Side-chain substitutions in a nanobody directed at an Anaerolinea SCP2 domain

The target is an SCP2 domain-containing protein from Anaerolinea.

Target sequence: MQVQSEKFWRVEEIMQEPEKNQITQILLQAFQPEKAGGIKAVIQVELSGMNGGNYYLRIENGHLEGGEGRVEKPHLTLVSDMQTLMDILQKKSDPMNAFFQGRLQVKGDMGLAMKLIQVFKNPWS

Starting nanobody: EVQLVESGGGLVQAGGSLRLSCVASGITLGSGFIAWYRQPPGNERDWVATIMRDQTKYADSVKGRFTVSRDNAKNTLYLQMNSLEPEDTATYYCWDWDNDIWGQGTLVTVSS

In silico complex, binder last:
Amino acid sequence: MQVQSEKFWRVEEIMQEPEKNQITQILLQAFQPEKAGGIKAVIQVELSGMNGGNYYLRIENGHLEGGEGRVEKPHLTLVSDMQTLMDILQKKSDPMNAFFQGRLQVKGDMGLAMKLIQVFKNPWS
Amino acid sequence: EVQLVESGGGLVQAGGSLRLSCVASGITLGSGFIAWYRQPPGNERDWVATIMRDQTKYADSVKGRFTVSRDNAKNTLYLQMNSLEPEDTATYYCWDWDNDIWGQGTLVTVSS
Repeated sequence: MQVQSEKFWRVEEIMQEPEKNQITQILLQAFQPEKAGGIKAVIQVELSGMNGGNYYLRIENGHLEGGEGRVEKPHLTLVSDMQTLMDILQKKSDPMNAFFQGRLQVKGDMGLAMKLIQVFKNPWS
Repeated sequence: EVQLVESGGGLVQAGGSLRLSCVASGITLGSGFIAWYRQPPGNERDWVATIMRDQTKYADSVKGRFTVSRDNAKNTLYLQMNSLEPEDTATYYCWDWDNDIWGQGTLVTVSS
């Protein structure tokens, strides 16, 4: 049960207090550490709609951590409604289709976003 | 056998042009997500351009100079590279997201 107010994190506070949530757990299972070499990034995930919210991911040294809240100065922000994200994670929707249709939006470093696609398991294979 | 094969690389003078091809076999490229990446000598592989259906996106460093296209009848992806600069020197790869396969790459060297 989550009753906390939305949190704003400074970069140095991120990943010191691991939090477990359904979104982070699904992404951890898809994460491929062997393909994450050299990536150091903080990603903001903004989800609208029913039961949406703000989440962050941190990748460093082949390690992925995540939590709830907003982060200051992320390298990349992913914007989606909750339904689109859940459809992707449940293999009901192609993330590349969602991206090109505008249902999944990318703000910030697009080159980093395109590297990150390779780091997570392709749900269609 | 599923395979992507890049070709068309070579040595070119700065300001010149090259057209790269990526021919697919064992799969149909169709309207799926496919992209060009490049790896400069001694550096990481960087994204260059993407096409899905009729939509294209480009890295800022190549925007206006490079054009990605495909010919579904030939099951081939193209990268037209114009106004080449020495910093475009790299091995160029195509990548098919749906099948998670890479080509072996084609070397482009741009001399000043």

Residues are numbered sequentially along each chain, not by an antibody scheme. Nothing here is measured in the laboratory: the structures are predicted, and every effect is judged by computation.

The starting nanobody lies against a largely helical, hydrophobic surface. Its CDR1 and CDR2 cover the target's Met96 to Phe100, while CDR3 reaches Ile117 and the C-terminal residues. The framework also takes part: Trp47 rests on the target's Met110 and Met114, Tyr37 hydrogen-bonds to Gln118 and the Met114 backbone, and Glu44 and Asp46 form salt bridges with Lys115. All substitutions are in the nanobody, and each is made in, and compared with, the best design so far.

1. W97F shrinks a CDR3 tryptophan that lies against the target's Pro95, Met96, Ile117 and Asn122 to Trp124, with a backbone hydrogen bond to Asn122. The design ranks far lower, and no reliable binding pose is found. A single ring probably cannot cover the surface that the indole spans.

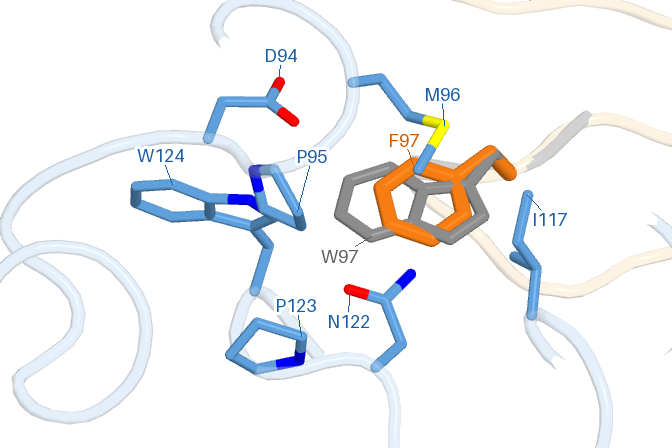
W97F overlaid on the earlier pose near Pro95, Met96 and Trp124, with the old side chain in gray, the new one in orange and target residues in blue. Each close-up shows one of several predicted models, with close polar atoms joined by dashes; the text goes by what most predictions agree on, which may be fewer bonds.

2. F33Y adds a hydroxyl to the CDR1 ring that contacts the target's Met96, Phe100 and Met114. Predicted binding is much weaker, and the nanobody cannot be placed with confidence. A polar group may be costly among these nonpolar neighbours.

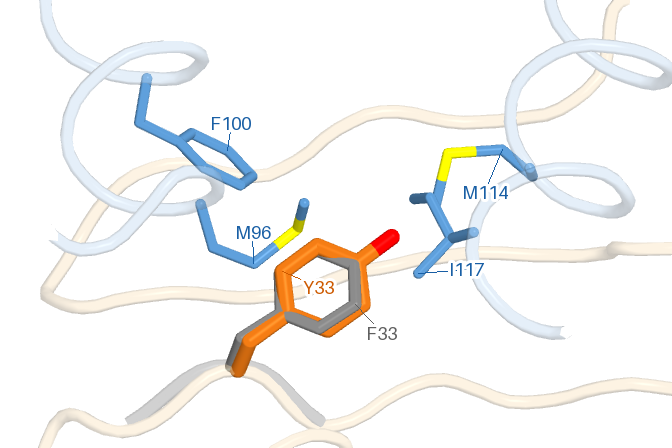
F33Y overlaid on the earlier pose, with the target's Met96, Phe100, Met114 and Ile117.

3. T56E puts an acid in CDR2, where the threonine only grazes the target's Phe100. Predicted affinity decreases sharply, with no dependable pose. So marginal a contact does not explain the result.

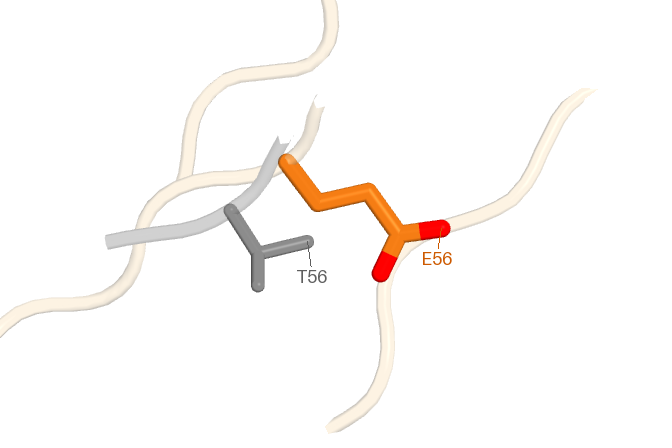
T56E, with no target residue close enough to be drawn.

4. W95M replaces the CDR3 indole resting on the target's Ile117 and Gln118 with a flexible chain. The substitution is expected to reduce affinity greatly, and the modelled complex becomes uncertain. Hydrophobicity alone seems insufficient here without the broad, rigid ring.

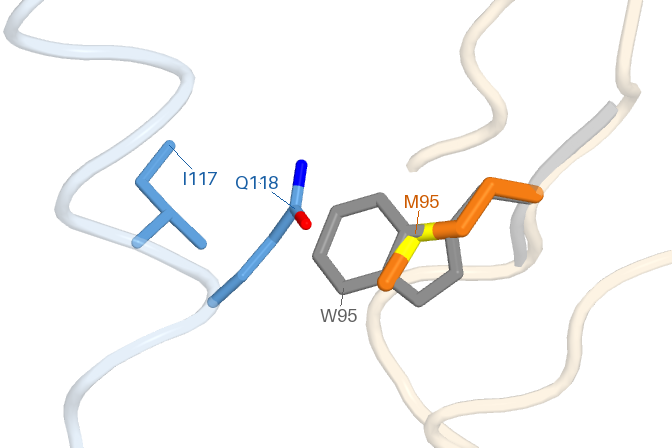
W95M overlaid on the earlier pose, beside the target's Ile117 and Gln118.

5. In M52E, a CDR2 methionine touching the target's Met96, Asn97 and Phe100 becomes glutamate. This design ranks much lower and has no convincing pose. A carboxylate is probably ill suited to this mostly nonpolar patch, especially with the target's Asp94 nearby.

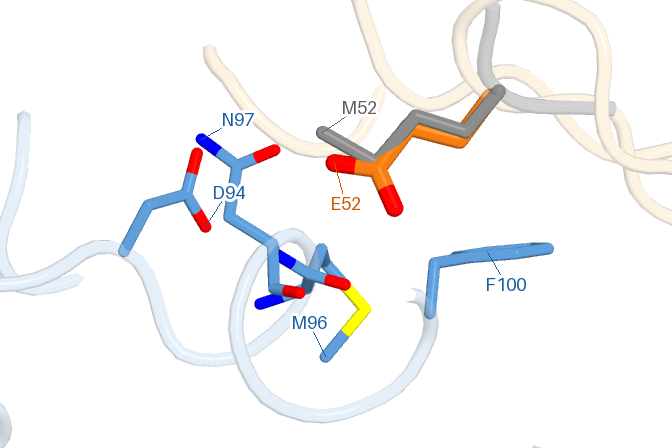
M52E overlaid on the earlier pose, among the target's Asp94, Met96, Asn97 and Phe100.

6. R53L exchanges a CDR2 arginine, hydrogen-bonded to the target's Asn97, for leucine. Predicted binding is far weaker, and the placement is unreliable. Leucine's side chain cannot make that bond, although the loss of charge may matter too.

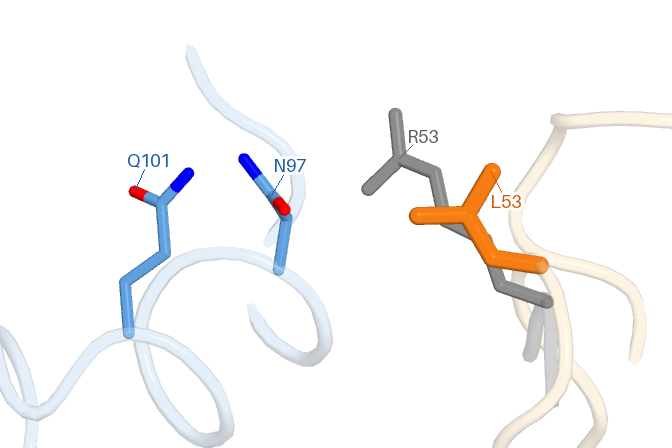
R53L beside the target's Asn97 and Gln101.

7. K57L removes the charge from a CDR2 position lying against the target's Phe99 and Phe100. Predicted affinity increases greatly, and this becomes the best design so far. Leu57 contacts Phe99 and Met110, a hydrophobic pair that plausibly suits it better than lysine. The interface also shifts: the nanobody's Phe33 gains the target's Asp94 and Pro95, both Phe33 and Thr50 leave Phe100, and Glu44 trades its Lys115 salt bridge for contact with Gly37. The gain may therefore be partly indirect.

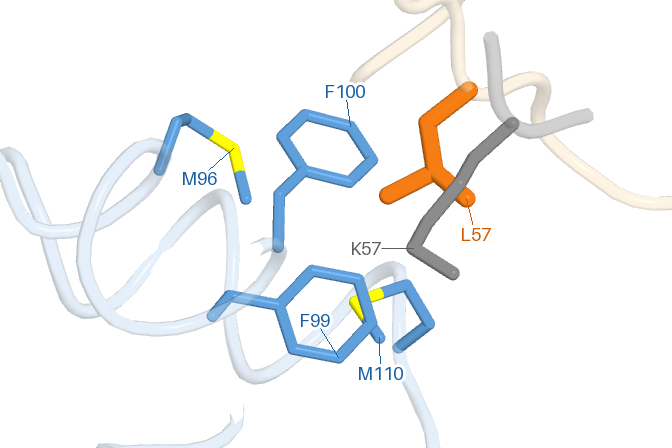
K57L among the target's Met96, Phe99, Phe100 and Met110.

8. With Leu57 in place, F33V shortens a side chain that now touches the target's Asp94, Pro95, Met96, Met114 and Ile117. The design ranks far lower. Valine keeps only Asp94 and Met96, and the nanobody's Met52 and Asp98 draw away from Asp94. Valine appears too small to fill the ring's space.

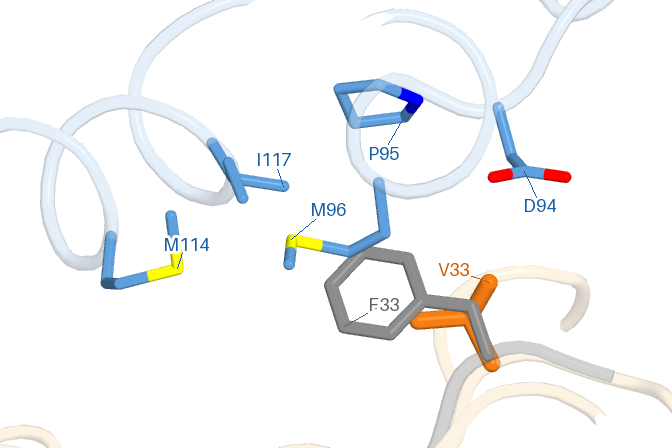
F33V with the target's Asp94, Pro95, Met96, Met114 and Ile117.

9. F33Y is now made in the Leu57 background, where the phenylalanine has those same five target neighbours. It is expected to reduce affinity substantially. Tyrosine retains every contact except Met114, so the contacts explain little. As in design 2, the hydroxyl may be poorly accommodated.

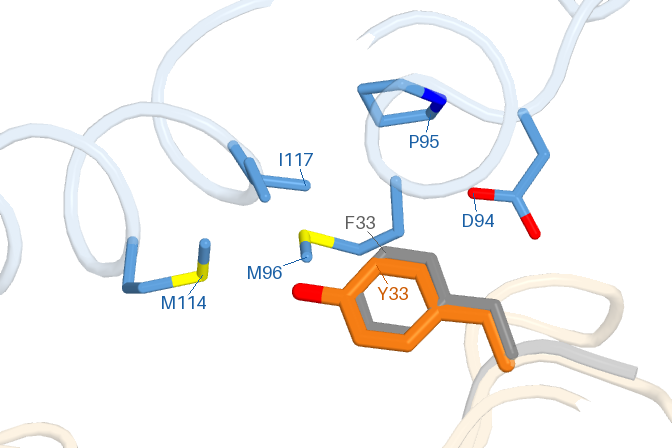
F33Y with the target's Asp94, Pro95, Met96, Met114 and Ile117.

10. Q55V places a short, branched residue in CDR2, where glutamine leans on the target's Phe100. Predicted binding is much weaker, and no trustworthy pose emerges. Valine may lack the reach, or its branching may disturb the loop.

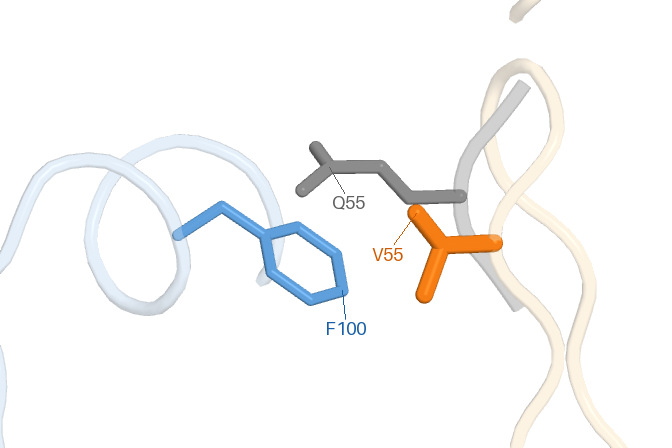
Q55V next to the target's Phe100.

11. Q55R gives the same glutamine, with its single contact to the target's Phe100, a longer and positively charged replacement. The design ranks higher, and Arg55 is carried forward with Leu57. Phe100 remains the only partner. A cation beside an aromatic ring can be favourable, though the unchanged contact does not establish this.

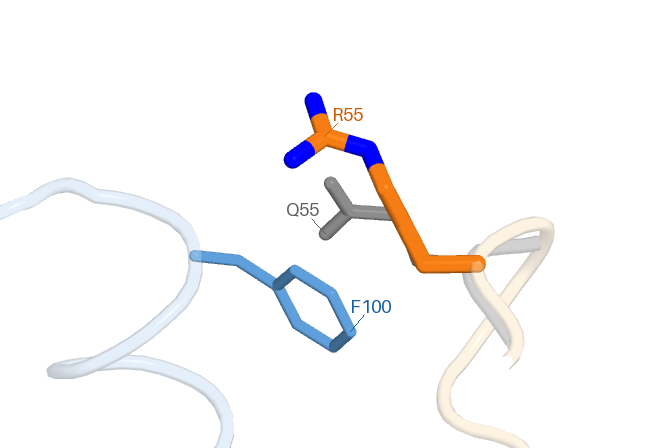
Q55R next to the target's Phe100.

12. L57D introduces a carboxylate where leucine meets the target's Phe99 and Met110. Predicted affinity decreases steeply, and the complex is no longer confidently modelled. Together with design 7, this suggests that the site prefers a hydrocarbon to a charge of either sign.

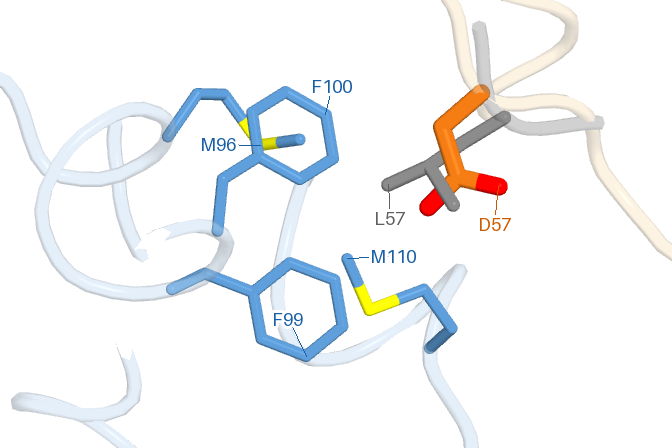
L57D among the target's Met96, Phe99, Phe100 and Met110.

13. R55T swaps the arginine lying on the target's Phe100 for a small polar residue. The design ranks much lower, without a credible pose. Threonine shares valine's short, β-branched shape, which points to shape as the likely problem in both.

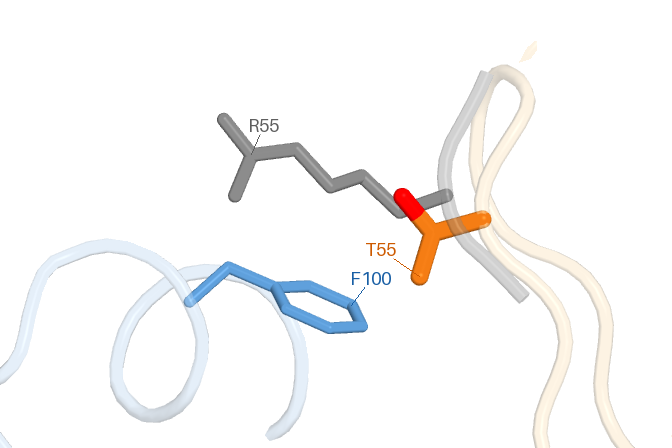
R55T next to the target's Phe100.

14. M52Y brings an aromatic ring to the methionine position bordered by the target's Asp94, Met96, Asn97 and Phe100. The substitution is expected to enhance affinity, and it joins Arg55 and Leu57 in the best design so far. Tyr52 keeps all four contacts and adds a hydrogen bond to Asn97. Unlike glutamate, it seems to serve both the nonpolar and the polar parts of this patch without adding charge.

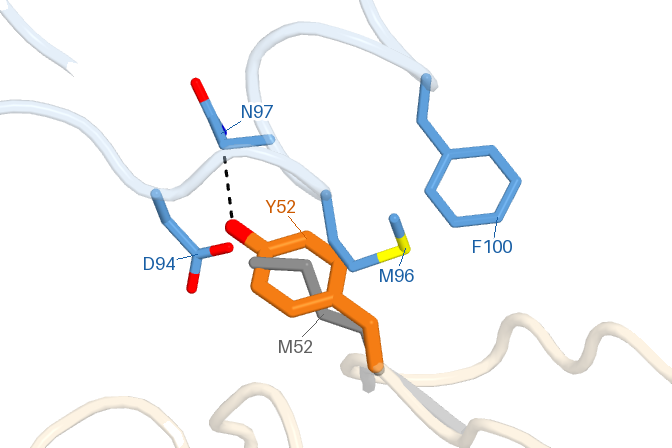
M52Y among the target's Asp94, Met96, Asn97 and Phe100.

15. R55M keeps a long side chain against the target's Phe100 but removes its charge. Predicted binding is weaker. Methionine still reaches the ring, and the penalty is smaller than with threonine, so both length and positive charge probably contribute.

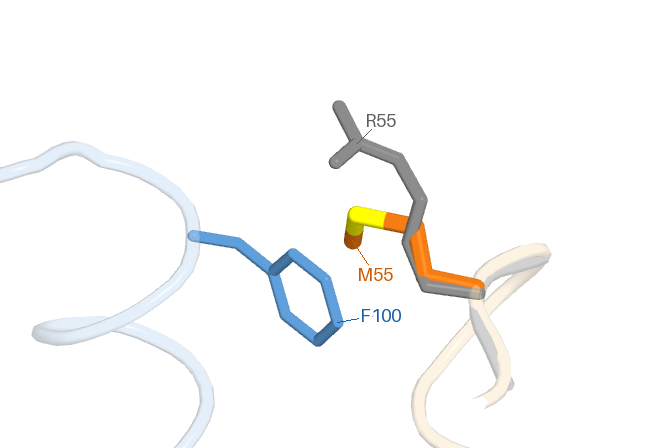
R55M next to the target's Phe100.

16. F33I substitutes an aliphatic residue for the ring, which at this stage contacts the target's Asp94, Pro95, Met96 and Ile117. The design ranks far lower. Isoleucine, like valine, fails to reach Ile117, suggesting that the site needs the full extent of phenylalanine. Elsewhere, the nanobody's Tyr52 gains a hydrogen bond to Asp94 and its Asp98 moves away from that like charge, but these changes evidently do not compensate.

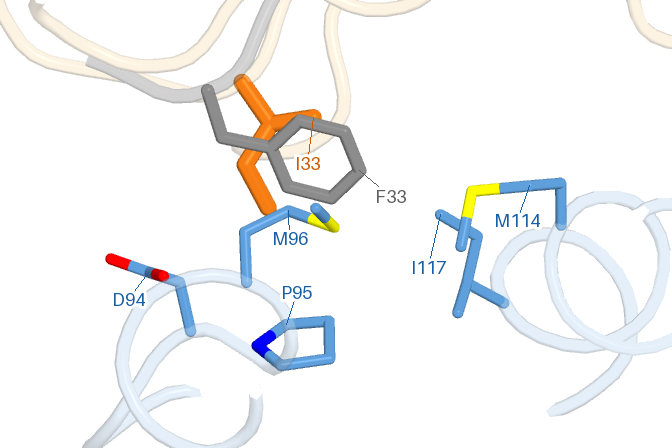
F33I with the target's Asp94, Pro95, Met96, Met114 and Ile117.

17. R55K exchanges one long cation for another at the contact with the target's Phe100. Predicted affinity is essentially unchanged, and arginine is retained. Lysine makes the same contact, which implies that reach and charge matter more than the guanidinium group itself.

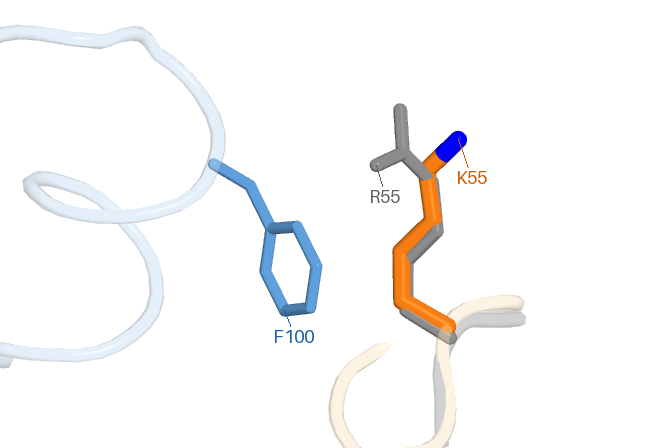
R55K next to the target's Phe100.

18. W97M replaces the CDR3 tryptophan, which now lies against the target's Lys91, Asp94 and Pro95 and has a backbone hydrogen bond to Lys91. Predicted binding is far weaker, and no pose is well supported. As with phenylalanine in design 1, a smaller hydrophobic residue seems unable to stand in for the indole, even though its neighbours have changed.

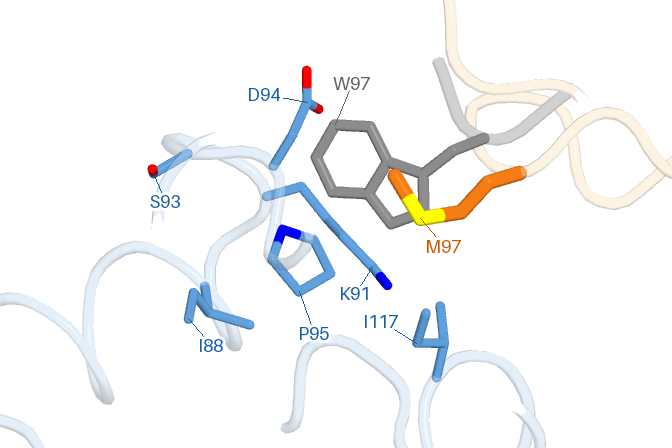
W97M overlaid on the earlier pose, near the target's Ile88, Lys91, Asp94 and Pro95.

The best design overall is design 14, which carries M52Y, Q55R and K57L, all in CDR2. It ranks far higher than the starting nanobody, and its interface is predicted with confidence.

Final nanobody: EVQLVESGGGLVQAGGSLRLSCVASGITLGSGFIAWYRQPPGNERDWVATIYRDRTLYADSVKGRFTVSRDNAKNTLYLQMNSLEPEDTATYYCWDWDNDIWGQGTLVTVSS

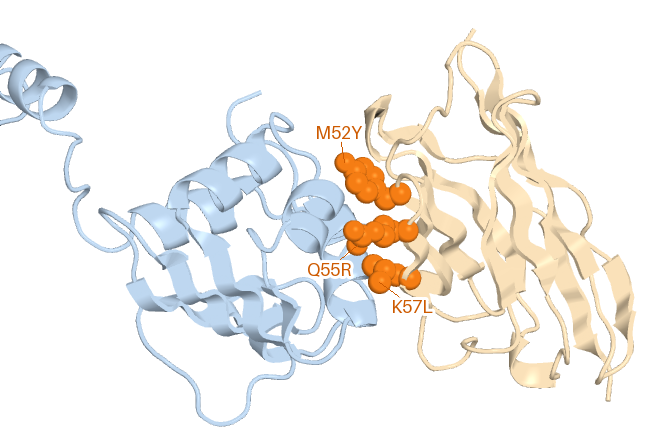
The whole final complex, with the target in pale blue, the nanobody in pale orange and the side chains changed by M52Y, Q55R and K57L as orange spheres.

The predictions favour a binder that covers the target's hydrophobic helical surface with large side chains. In CDR2, they favour leucine at 57, finally lying against the target's Met96, Phe99 and Phe100; tyrosine at 52, combining ring packing with a hydrogen bond to Asn97; and a long cation, arginine or lysine, at 55 beside Phe100. Position 33 is best left as phenylalanine, spanning the target's Asp94 to Met96 and Ile117. Tryptophan is preferred at 95, against the target's Ile117 and Gln118, and at 97, against Lys91, Asp94 and Pro95. The framework's Tyr37, Asp46, Trp47 and Trp102 engage the target between Met110 and Gln118 in both the starting and final models, but their importance is untested.

The predictions disfavour acids at 52, 56 and 57, short branched residues at 55, leucine in place of Arg53, tyrosine or branched aliphatic residues at 33, and smaller replacements for Trp95 or Trp97. The evidence at 53, 56 and 95 is the thinnest, since each rests on one substitution in the starting nanobody that yields no reliable pose to inspect.